Side-chain changes in an antibody Fv against a Knr4/Smi1-like protein

The target was a bacterial Knr4/Smi1-like domain-containing protein.

Target sequence: MKPRGMDYIEKASRKYGGALSLHPPYEGPEDGRVPEELYSVLRVSDGVSETMNAPGGGETEIAWIIYTHEMILRWSSFYNENYGVCGAVFSDDGADCVYILKYDGTVACFDCAYNEEFKTAESLSDFFL

Starting heavy and light chains, each numbered sequentially: VH: QVQLLESGAVLARPGTSVKISCKASGFNIKNYVIHWVKQRPGQGLEWIGGNFLYFEMKMYDPKFQGRVTITADTSTSTVFMELSSLRSEDTAVYYCARGLRMIPQYWGQGTLVTVSS VL: DIQMTQSPSSLSASVGDRVTITCKASQDIRDKLSWYQQKPEKAPKSLIYYADRLADGVPSRFSGSGSGTDYTLTISSLQPEDFATYYCLQYRFRPDTFGGGTKVEIK

Predicted structure:
């Protein structure tokens, strides 16, 4: 039996073509603003990113499929303070949309270009299908 | 209403520096990326860099890194771009622009910098 | 840096014509592409972002399409006020890079 967080990472890998980078697990205390589903990923990998090789060697993050614990807290605070968005901001589309895991388990998109929030998935599992 | 007002045209000598201001109104400059874009006379657009103050993030095109410094003064709602070691190819109009998150959308009127010996 | 090849570099068309402008990226940019209009001696104006989303206040005769490396701006019925230079911008990879521009002239 594998951890639930590995199931989300494997789904993301299939969706995004398998070019994902994992990070050392988050081992700190849990914050009440972050749903348990996200901790199931963070305890395996503190954020899940897409990277590419830099011209001079090494790797450069080009997208975040799931934010690190710190990023979730910082972006959630930013969108709450500036737009009144509630929930855990855990990812984005690389443009103006951020993805929010609501406390009822649904996933919403907030598009700051139109100042609009709408449901985009019934669960985190469905979001990665 | 979102507005960006840039400082006036500058005539500069080679080897000197110029500092352009971009005064914002209608929004909090902390909460948006402010981009800088260069356009030489008769030429296309070239992205220089941007600054997202809330996250203390600065981004520069490597071609300009080392010669460009982007700063801000939140008390006056003003962003600055300083370009050093000026040369003739730096003669251009320089635009500041506010993005929604990542892309320029609302633009200043542009500042002409002329570098002549 | 990602190369953005924009074509044509210029075109002439009549009022009412359908106009298409293309941008080709040197790598997949996953729809992270915007289009700008610039009239002489004016700042650029945002038209389209995320490949096909109209910016606020942009007439519906403008549309964007494409995916991967190949993107298109379409003006369905050219109007006299559409005389301008058009630029694409990719923003998937830093530094952001503009296409070389397309000058549209109205006959």
């Amino acid at each position: 039996m594998k951890p639930r967080g590995m199931d989300y990472i494997e789904k993301a890998s299939r969706k995004y073509g398998g070019a994902l980078s994992l990070h050392p697990p988050y081992e700190g205390p849990e914050d009440g603003r972050v749903p348990e589903e996200l901790y199931s990923v963070l305890r395996v990998s503190d954020g899940v990113s897409e990277t590419m090789n830099a011209p001079g060697g090494g790797e450069t993050e080009i997208a975040w499929i799931i934010y690190t614990h710190e990023m979730i807290l910082r972006w959630s605070s930013f969108y709450n303070e500036n737009y009144g968005v509630c929930g855990a901001v855990f990812s984005d589309d690389g443009a103006d949309c951020v993805y929010i895991l609501k406390y009822d388990g649904t996933v919403a998109c907030f598009d700051c270009a139109y100042n609009e929030e709408f449901k985009t998935a019934e669960s985190l599992s469905d979001f990665f299908l | 209403q979102v507005q960006l007002l840039e400082s006036g045209a500058v005539l500069a000598r080679p080897g000197t520096s110029v500092k352009i201001s971009c005064k914002a109104s209608g929004f909090n400059i902390k909460n948006y990326v402010i981009h800088w874009v260069k356009q030489r006379p008769g030429q296309g657009l070239e992205w220089i860099g941007g600054n997202f103050l809330y996250f203390e993030m600065k981004m520069y095109d490597p071609k300009f890194q080392g010669r460009v410094t982007i700063t801000a003064d939140t008390s006056t709602s003003t962003v600055f771009m300083e370009l050093s070691s000026l040369r003739s190819e730096d003669t251009a109009v320089y635009y500041c622009a506010r993005g929604l998150r990542m892309i320029p959308q609302y633009w200043g009127q542009g500042t002409l910098v002329t570098v002549s010996s | 840096d990602i190369q953005m090849t924009q074509s044509p570099s210029s075109l002439s068309a009549s009022v009412g014509d359908r106009v298409t402008i293309t941008c080709k990226a040197s790598q997949d940019i996953r729809d992270k592409l915007s289009w700008y209009q610039q009239k002489p001696e004016k700042a650029p104006k945002s038209l389209i972002y995320y490949a096909d989303r109209l910016a606020d206040g942009v007439p519906s005769r403008f549309s964007g399409s494409g995916s991967g490396t190949d993107y298109t701006l379409t003006i369905s019925s050219l109007q006299p006020e559409d005389f301008a230079t058009y630029y694409c911008l990719q923003y998937r990879f830093r530094p952001d890079t503009f296409g070389g521009g397309t000058k549209v002239e109205i006959k």

All structures and binding effects were computed rather than measured, and they may be mistaken.

The first candidate carried heavy Tyr54→Val in CDR-H2. The tyrosine had rested against Phe78 and hydrogen-bonded to Glu81, both on a target helix. For this change, the model expected binding to fall sharply, and it could not place the antibody reliably. Valine is short and nonpolar, so it probably could replace neither the ring contact nor the hydrogen bond. The starting design remained the parent sequence.

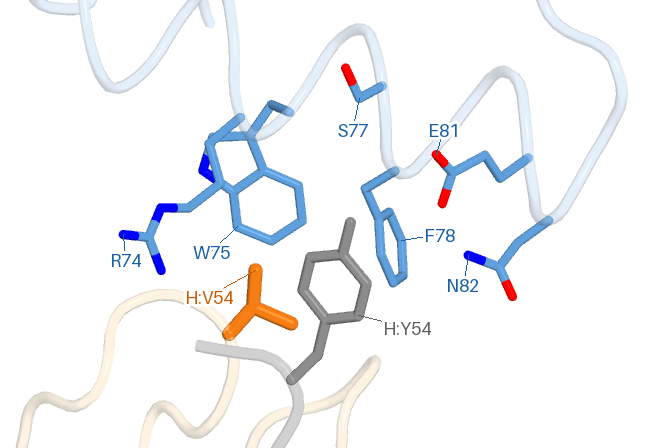
Heavy Tyr54→Val near target Phe78 and Glu81, with the old side chain gray, the new one orange and target residues blue. Only one of the repeated predictions is pictured each time, with dashes for its possible hydrogen bonds; the text goes by what most predictions agree on, which may be fewer bonds.

Light Lys32→Met altered a CDR-L1 residue that lay against Gly94 in a target loop. The predicted effect was unfavorable, and no dependable pose emerged. Methionine has similar length but no charge, which may matter beside a loop containing target Asp92, Asp93 and Asp96.

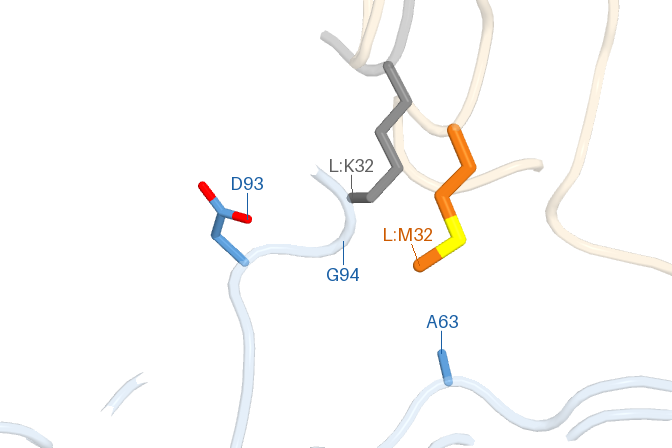
Light Lys32→Met beside target Asp93 and Gly94.

Heavy Tyr54→Phe kept the ring that met target Phe78 and removed the hydroxyl able to bond to target Glu81. With this change, affinity was predicted to decrease greatly. The binding geometry was again uncertain. Together with the valine result, this suggested that hydrophobic contact alone was insufficient and that the hydroxyl contributed.

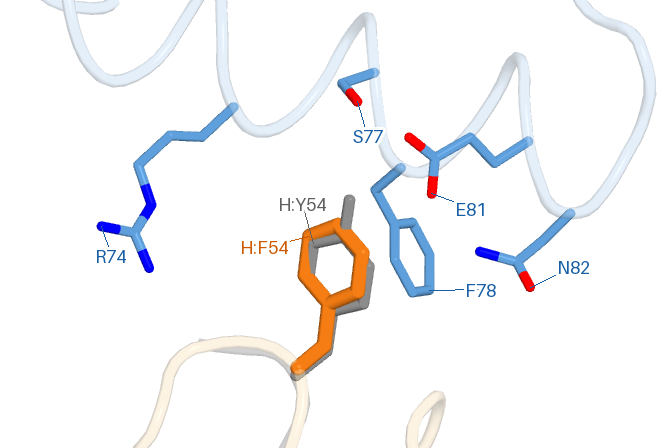
Heavy Tyr54→Phe with target Phe78, Glu81 and Asn82.

Light Arg53→Tyr replaced a CDR-L2 residue that only grazed target Asp93 and Cys97. The model expected binding to fall and found no reliable pose. Such faint contacts explained little, although losing a positive charge near an acidic surface was a plausible cause.

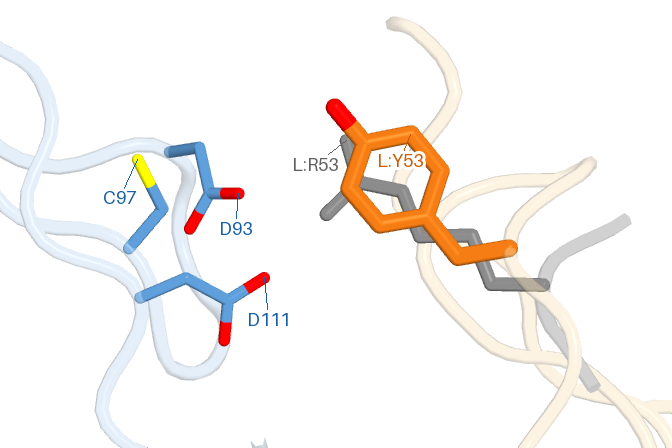
Light Arg53→Tyr near target Asp93, Cys97 and Asp111.

Heavy Asn31→Phe lay in CDR-H1, where the asparagine had touched target Phe78 and hydrogen-bonded to target Asn82. The prediction was strongly unfavorable, with the complex left poorly defined. Phenylalanine cannot make that hydrogen bond, and its ring may have been too large to sit against the helix.

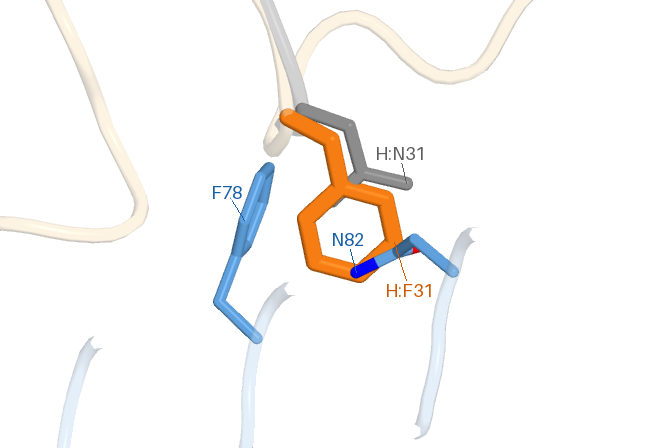
Heavy Asn31→Phe laid onto the earlier design's pose, beside target Phe78 and Asn82.

Heavy Asn31→Tyr put a hydroxyl-bearing ring at the same contact with target Phe78 and Asn82. Affinity was again predicted to decrease greatly, and no trustworthy pose was obtained. A polar group at the end of a large ring apparently could not substitute for the compact amide.

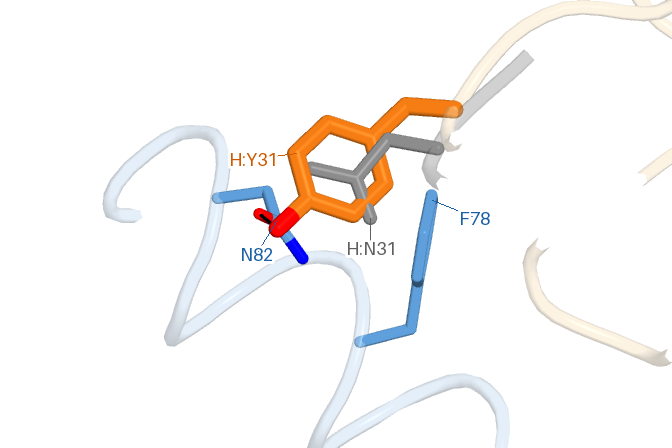
Heavy Asn31→Tyr beside target Phe78 and Asn82.

The next candidate combined heavy Ile29→Val and Asn31→Phe in CDR-H1 with heavy Gly99→Ala in CDR-H3. Of the original residues, only heavy Asn31 had steadily contacted the target, at Phe78 and Asn82. The model expected binding to fall steeply and could not settle on a pose. The phenylalanine had been comparably damaging in prediction on its own, so the other two changes could not be judged beyond their failure to rescue it.

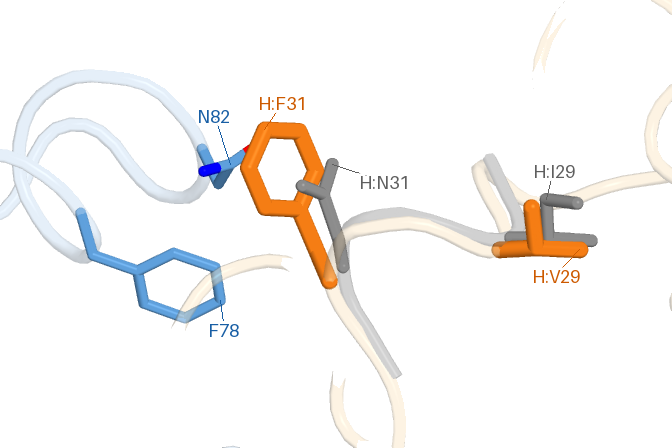
Heavy Asn31→Phe and Ile29→Val laid onto the earlier design's pose, with target Phe78 and Asn82.

Light Tyr91→Trp enlarged a CDR-L3 residue that brushed target Gly94 and Ala95. The computed effect was unfavorable, and the placement of the antibody was uncertain. The larger indole may have crowded this target loop or the neighboring antibody loops.

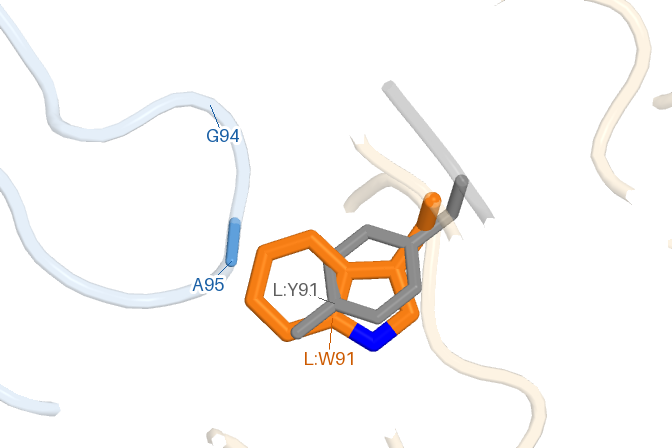
Light Tyr91→Trp next to target Gly94 and Ala95.

Heavy Leu100→Ala shortened a CDR-H3 side chain that had packed against target Asp96 and Ala113. Affinity was predicted to increase, and the candidate became the parent sequence. The alanine made only faint contact with target Asp96 and Cys112. Elsewhere, heavy Tyr54 gained a backbone hydrogen bond with target Arg74, while light Tyr50 lost its packing on target Ala95. Removing bulk may have let the antibody seat differently, since the alanine's own contacts did not explain the gain.

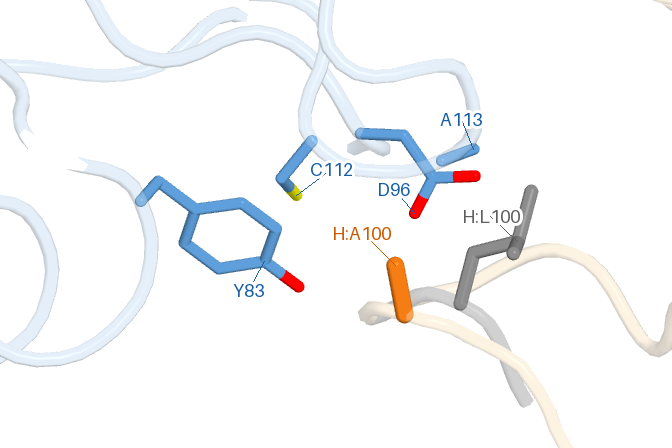
Heavy Leu100→Ala among target Asp96, Cys112 and Ala113.

Light Tyr91→Leu placed a smaller, aliphatic residue where the tyrosine skimmed target Gly94 and Ala95. The model expected binding to rise substantially, and the change joined heavy Ala100 in the parent sequence. The leucine touched the same residues just as lightly. However, the heavy Ile103 backbone now hydrogen-bonded to target Asp96, light Tyr50 bonded to target Asp93, and heavy Met57 reached target Trp75. Heavy Phe52 and Arg101 lost their packing on that tryptophan, and the arginine also lost its packing on target Ala95. Given the tryptophan result at light position 91, reduced bulk there probably let the surrounding loops fit the target better.

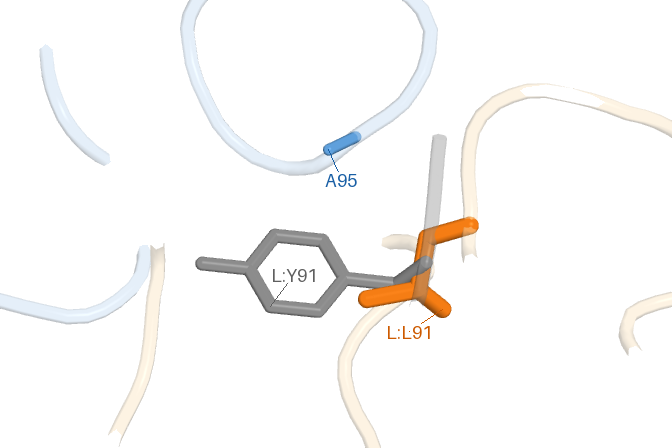
Light Tyr91→Leu beside target Ala95.

Light Tyr50→Lys replaced a CDR-L2 residue that now packed on target Asp93 and Ala95 and hydrogen-bonded to Asp93 and the backbone of Asp96 and Cys97. The prediction was strongly unfavorable. The lysine formed a salt bridge with target Asp93 but kept none of the other contacts, and light Arg94 lost its bond to the target Gly94 backbone. An ion pair apparently could not make up for the ring and hydroxyl, even with some new CDR-H3 contacts.

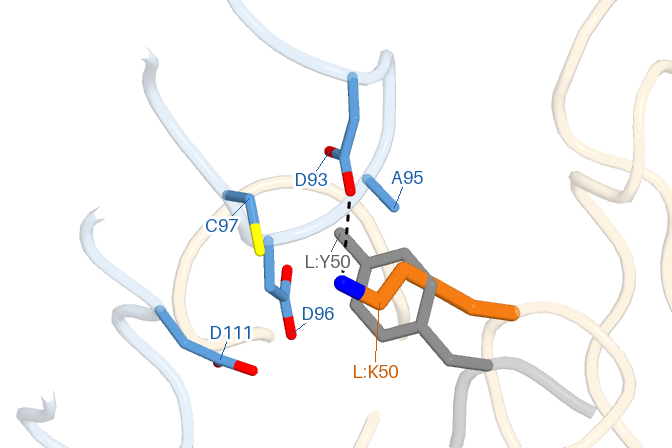
Light Tyr50→Lys with target Asp93, Ala95, Asp96 and Cys97.

Heavy Tyr54→Trp put a larger ring in place of the tyrosine that contacted target Phe78 and Glu81. Affinity was predicted to decrease. The tryptophan packed on target Met71 instead. Heavy Asn31 lost its bond to target Asn82, heavy Phe52 left target Phe78, and heavy Phe55 left target Arg74. The indole seemed to shift the heavy chain along the helix, and the contacts gained elsewhere did not compensate.

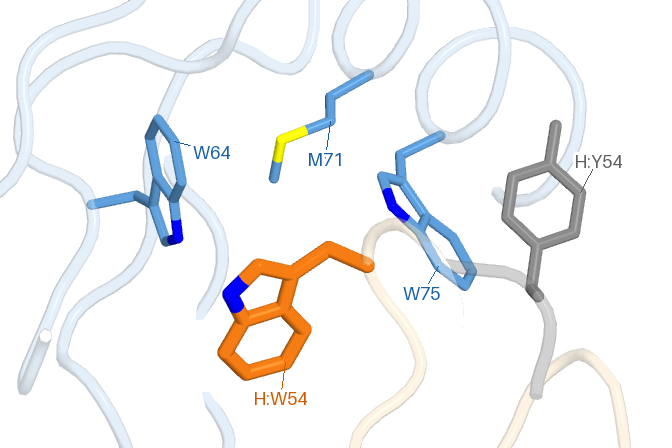
Heavy Tyr54→Trp near target Met71 and Trp75, with the old binder laid onto the new pose.

Another candidate combined heavy Glu56→Asp in CDR-H2, heavy Arg101→Lys in CDR-H3 and light Asp96→Ser in CDR-L3. Only the arginine had steadily touched the target. It had formed a salt bridge with Asp92, hydrogen-bonded to Tyr79 and the Ala95 backbone, and packed on Asp92, Asp96, Val98 and Cys112. The model expected binding to rise, and all three changes entered the parent sequence.

The lysine kept the salt bridge and the target Ala95 bond but lost target Tyr79, Val98 and Cys112. It gained packing on target Trp75 and a bond from its backbone to target Asp96, and heavy Phe52 returned to Trp75. The other new residues made no steady contact, although the serine removed a negative charge from an antibody facing an acidic site. No single change could be credited.

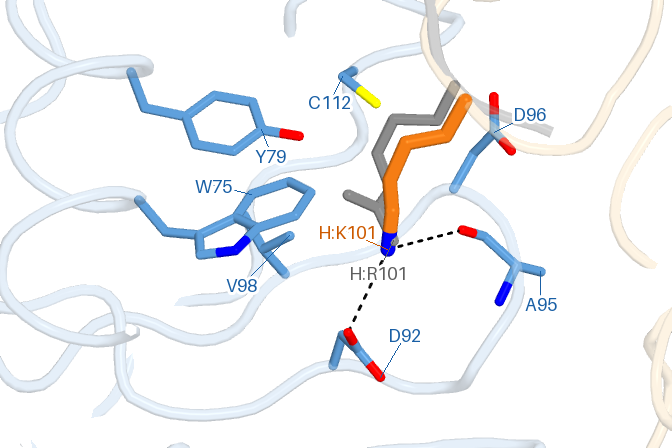
Heavy Arg101→Lys among target Trp75, Tyr79, Asp92, Ala95 and Asp96.

Heavy Phe55→Tyr was tested with light Arg30→Asn and light Tyr50→Arg. The CDR-H2 phenylalanine had packed on target Arg74, Trp75 and Phe78. The CDR-L1 arginine had contacted target Tyr16 and formed a salt bridge with target Glu50, while the tyrosine had engaged the target's Asp93 to Cys97 stretch. The predicted effect was strongly unfavorable.

Heavy Tyr55 packed on target Met71 and Trp75 and hydrogen-bonded to the latter, while heavy Phe52 and Tyr54 left target Phe78. Light Asn30 made no steady contact, and light Arg50 turned to target Asp111, forming a salt bridge, and Phe118. Several anchors were disturbed together, so blame could not be assigned, though the result resembled that of lysine at light position 50.

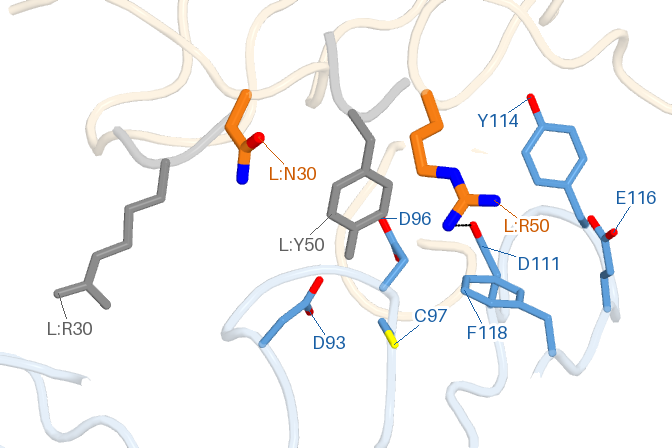
Light Tyr50→Arg and Arg30→Asn, with target Asp93, Asp111 and Phe118.

Light Ala55→Val enlarged a CDR-L2 residue in marginal contact with target Tyr114. Affinity was predicted to decrease greatly. The valine made no steady contact. The light Arg53 backbone lost its bond to target Tyr114, light Tyr50 lost its packing on target Cys97, and heavy Gln105 lost its packing on target Ala113. The branched side chain may have displaced CDR-L2, harming its neighbors' contacts.

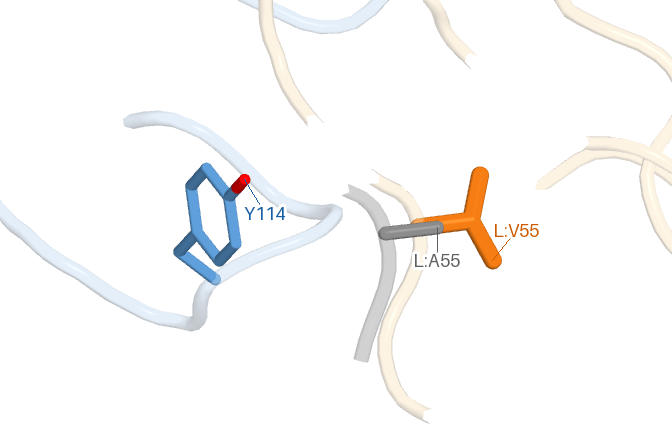
Light Ala55→Val near target Tyr114.

Heavy Ile103→Leu in CDR-H3 was combined with light Tyr50→Phe and light Arg53→Ser. The isoleucine had packed on target Asp96 and bonded to it through its own backbone, and the tyrosine had bonded to target Asp93, Asp96 and Cys97. The arginine by now formed salt bridges with target Asp111 and Glu116 and lay against target Tyr114. The model expected binding to fall sharply. The leucine and phenylalanine only grazed target Asp96 and Asp93, respectively, and the serine had no steady contact. Loss of the hydroxyl and the charge probably contributed, but the changes were not separated.

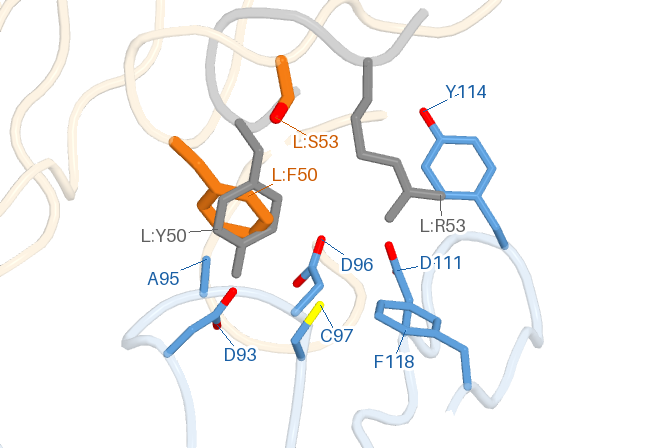
Light Tyr50→Phe and Arg53→Ser, with target Asp93, Asp111 and Tyr114.

The best design overall carried heavy Glu56→Asp, Leu100→Ala and Arg101→Lys with light Tyr91→Leu and Asp96→Ser. It was predicted to bind far better than the starting design, and its interface was modelled with confidence.

Its sequence was: VH: QVQLLESGAVLARPGTSVKISCKASGFNIKNYVIHWVKQRPGQGLEWIGGNFLYFDMKMYDPKFQGRVTITADTSTSTVFMELSSLRSEDTAVYYCARGAKMIPQYWGQGTLVTVSS VL: DIQMTQSPSSLSASVGDRVTITCKASQDIRDKLSWYQQKPEKAPKSLIYYADRLADGVPSRFSGSGSGTDYTLTISSLQPEDFATYYCLQLRFRPSTFGGGTKVEIK

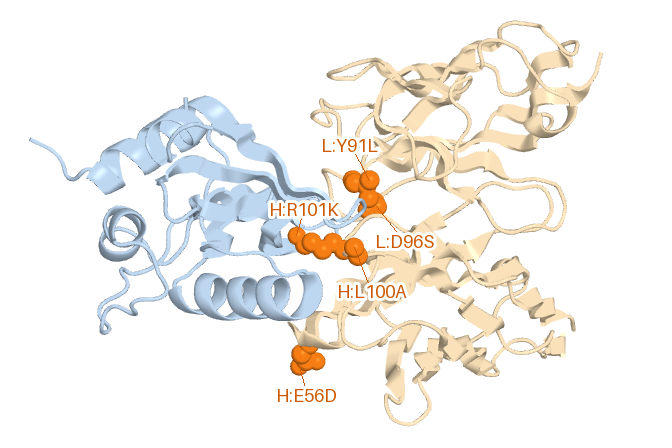
The whole final complex, with the target pale blue, the binder pale orange and side chains that differ from the start as orange spheres.

On the target helix bearing Trp75 and Phe78, the predictions favored the aromatic group of heavy Phe52, Tyr54 and Phe55, with compact, polar heavy Asn31 bonding to target Asn82. Tyrosine outperformed every replacement at heavy position 54, although its bond to target Glu81 was absent from the final model.

Around the acidic target loop, they favored light Tyr50 and light Lys32 at Asp93, a positive heavy residue 101 at Asp92, and CDR-H3 backbone bonds to Asp96. On either side, light Arg53 paired with target Asp111 and Glu116, light Arg30 and Arg92 paired with target Glu50, and light Phe93 covered target Met52 and Ile62.

The predictions also favored limited bulk, with alanine at heavy 100 and light 55 and leucine at light 91. They argued against rings at heavy 31, extra size at light 55 or 91, removing the positive charges at light 32 and 53, and trading light Tyr50 for a charged residue, even one that formed a salt bridge.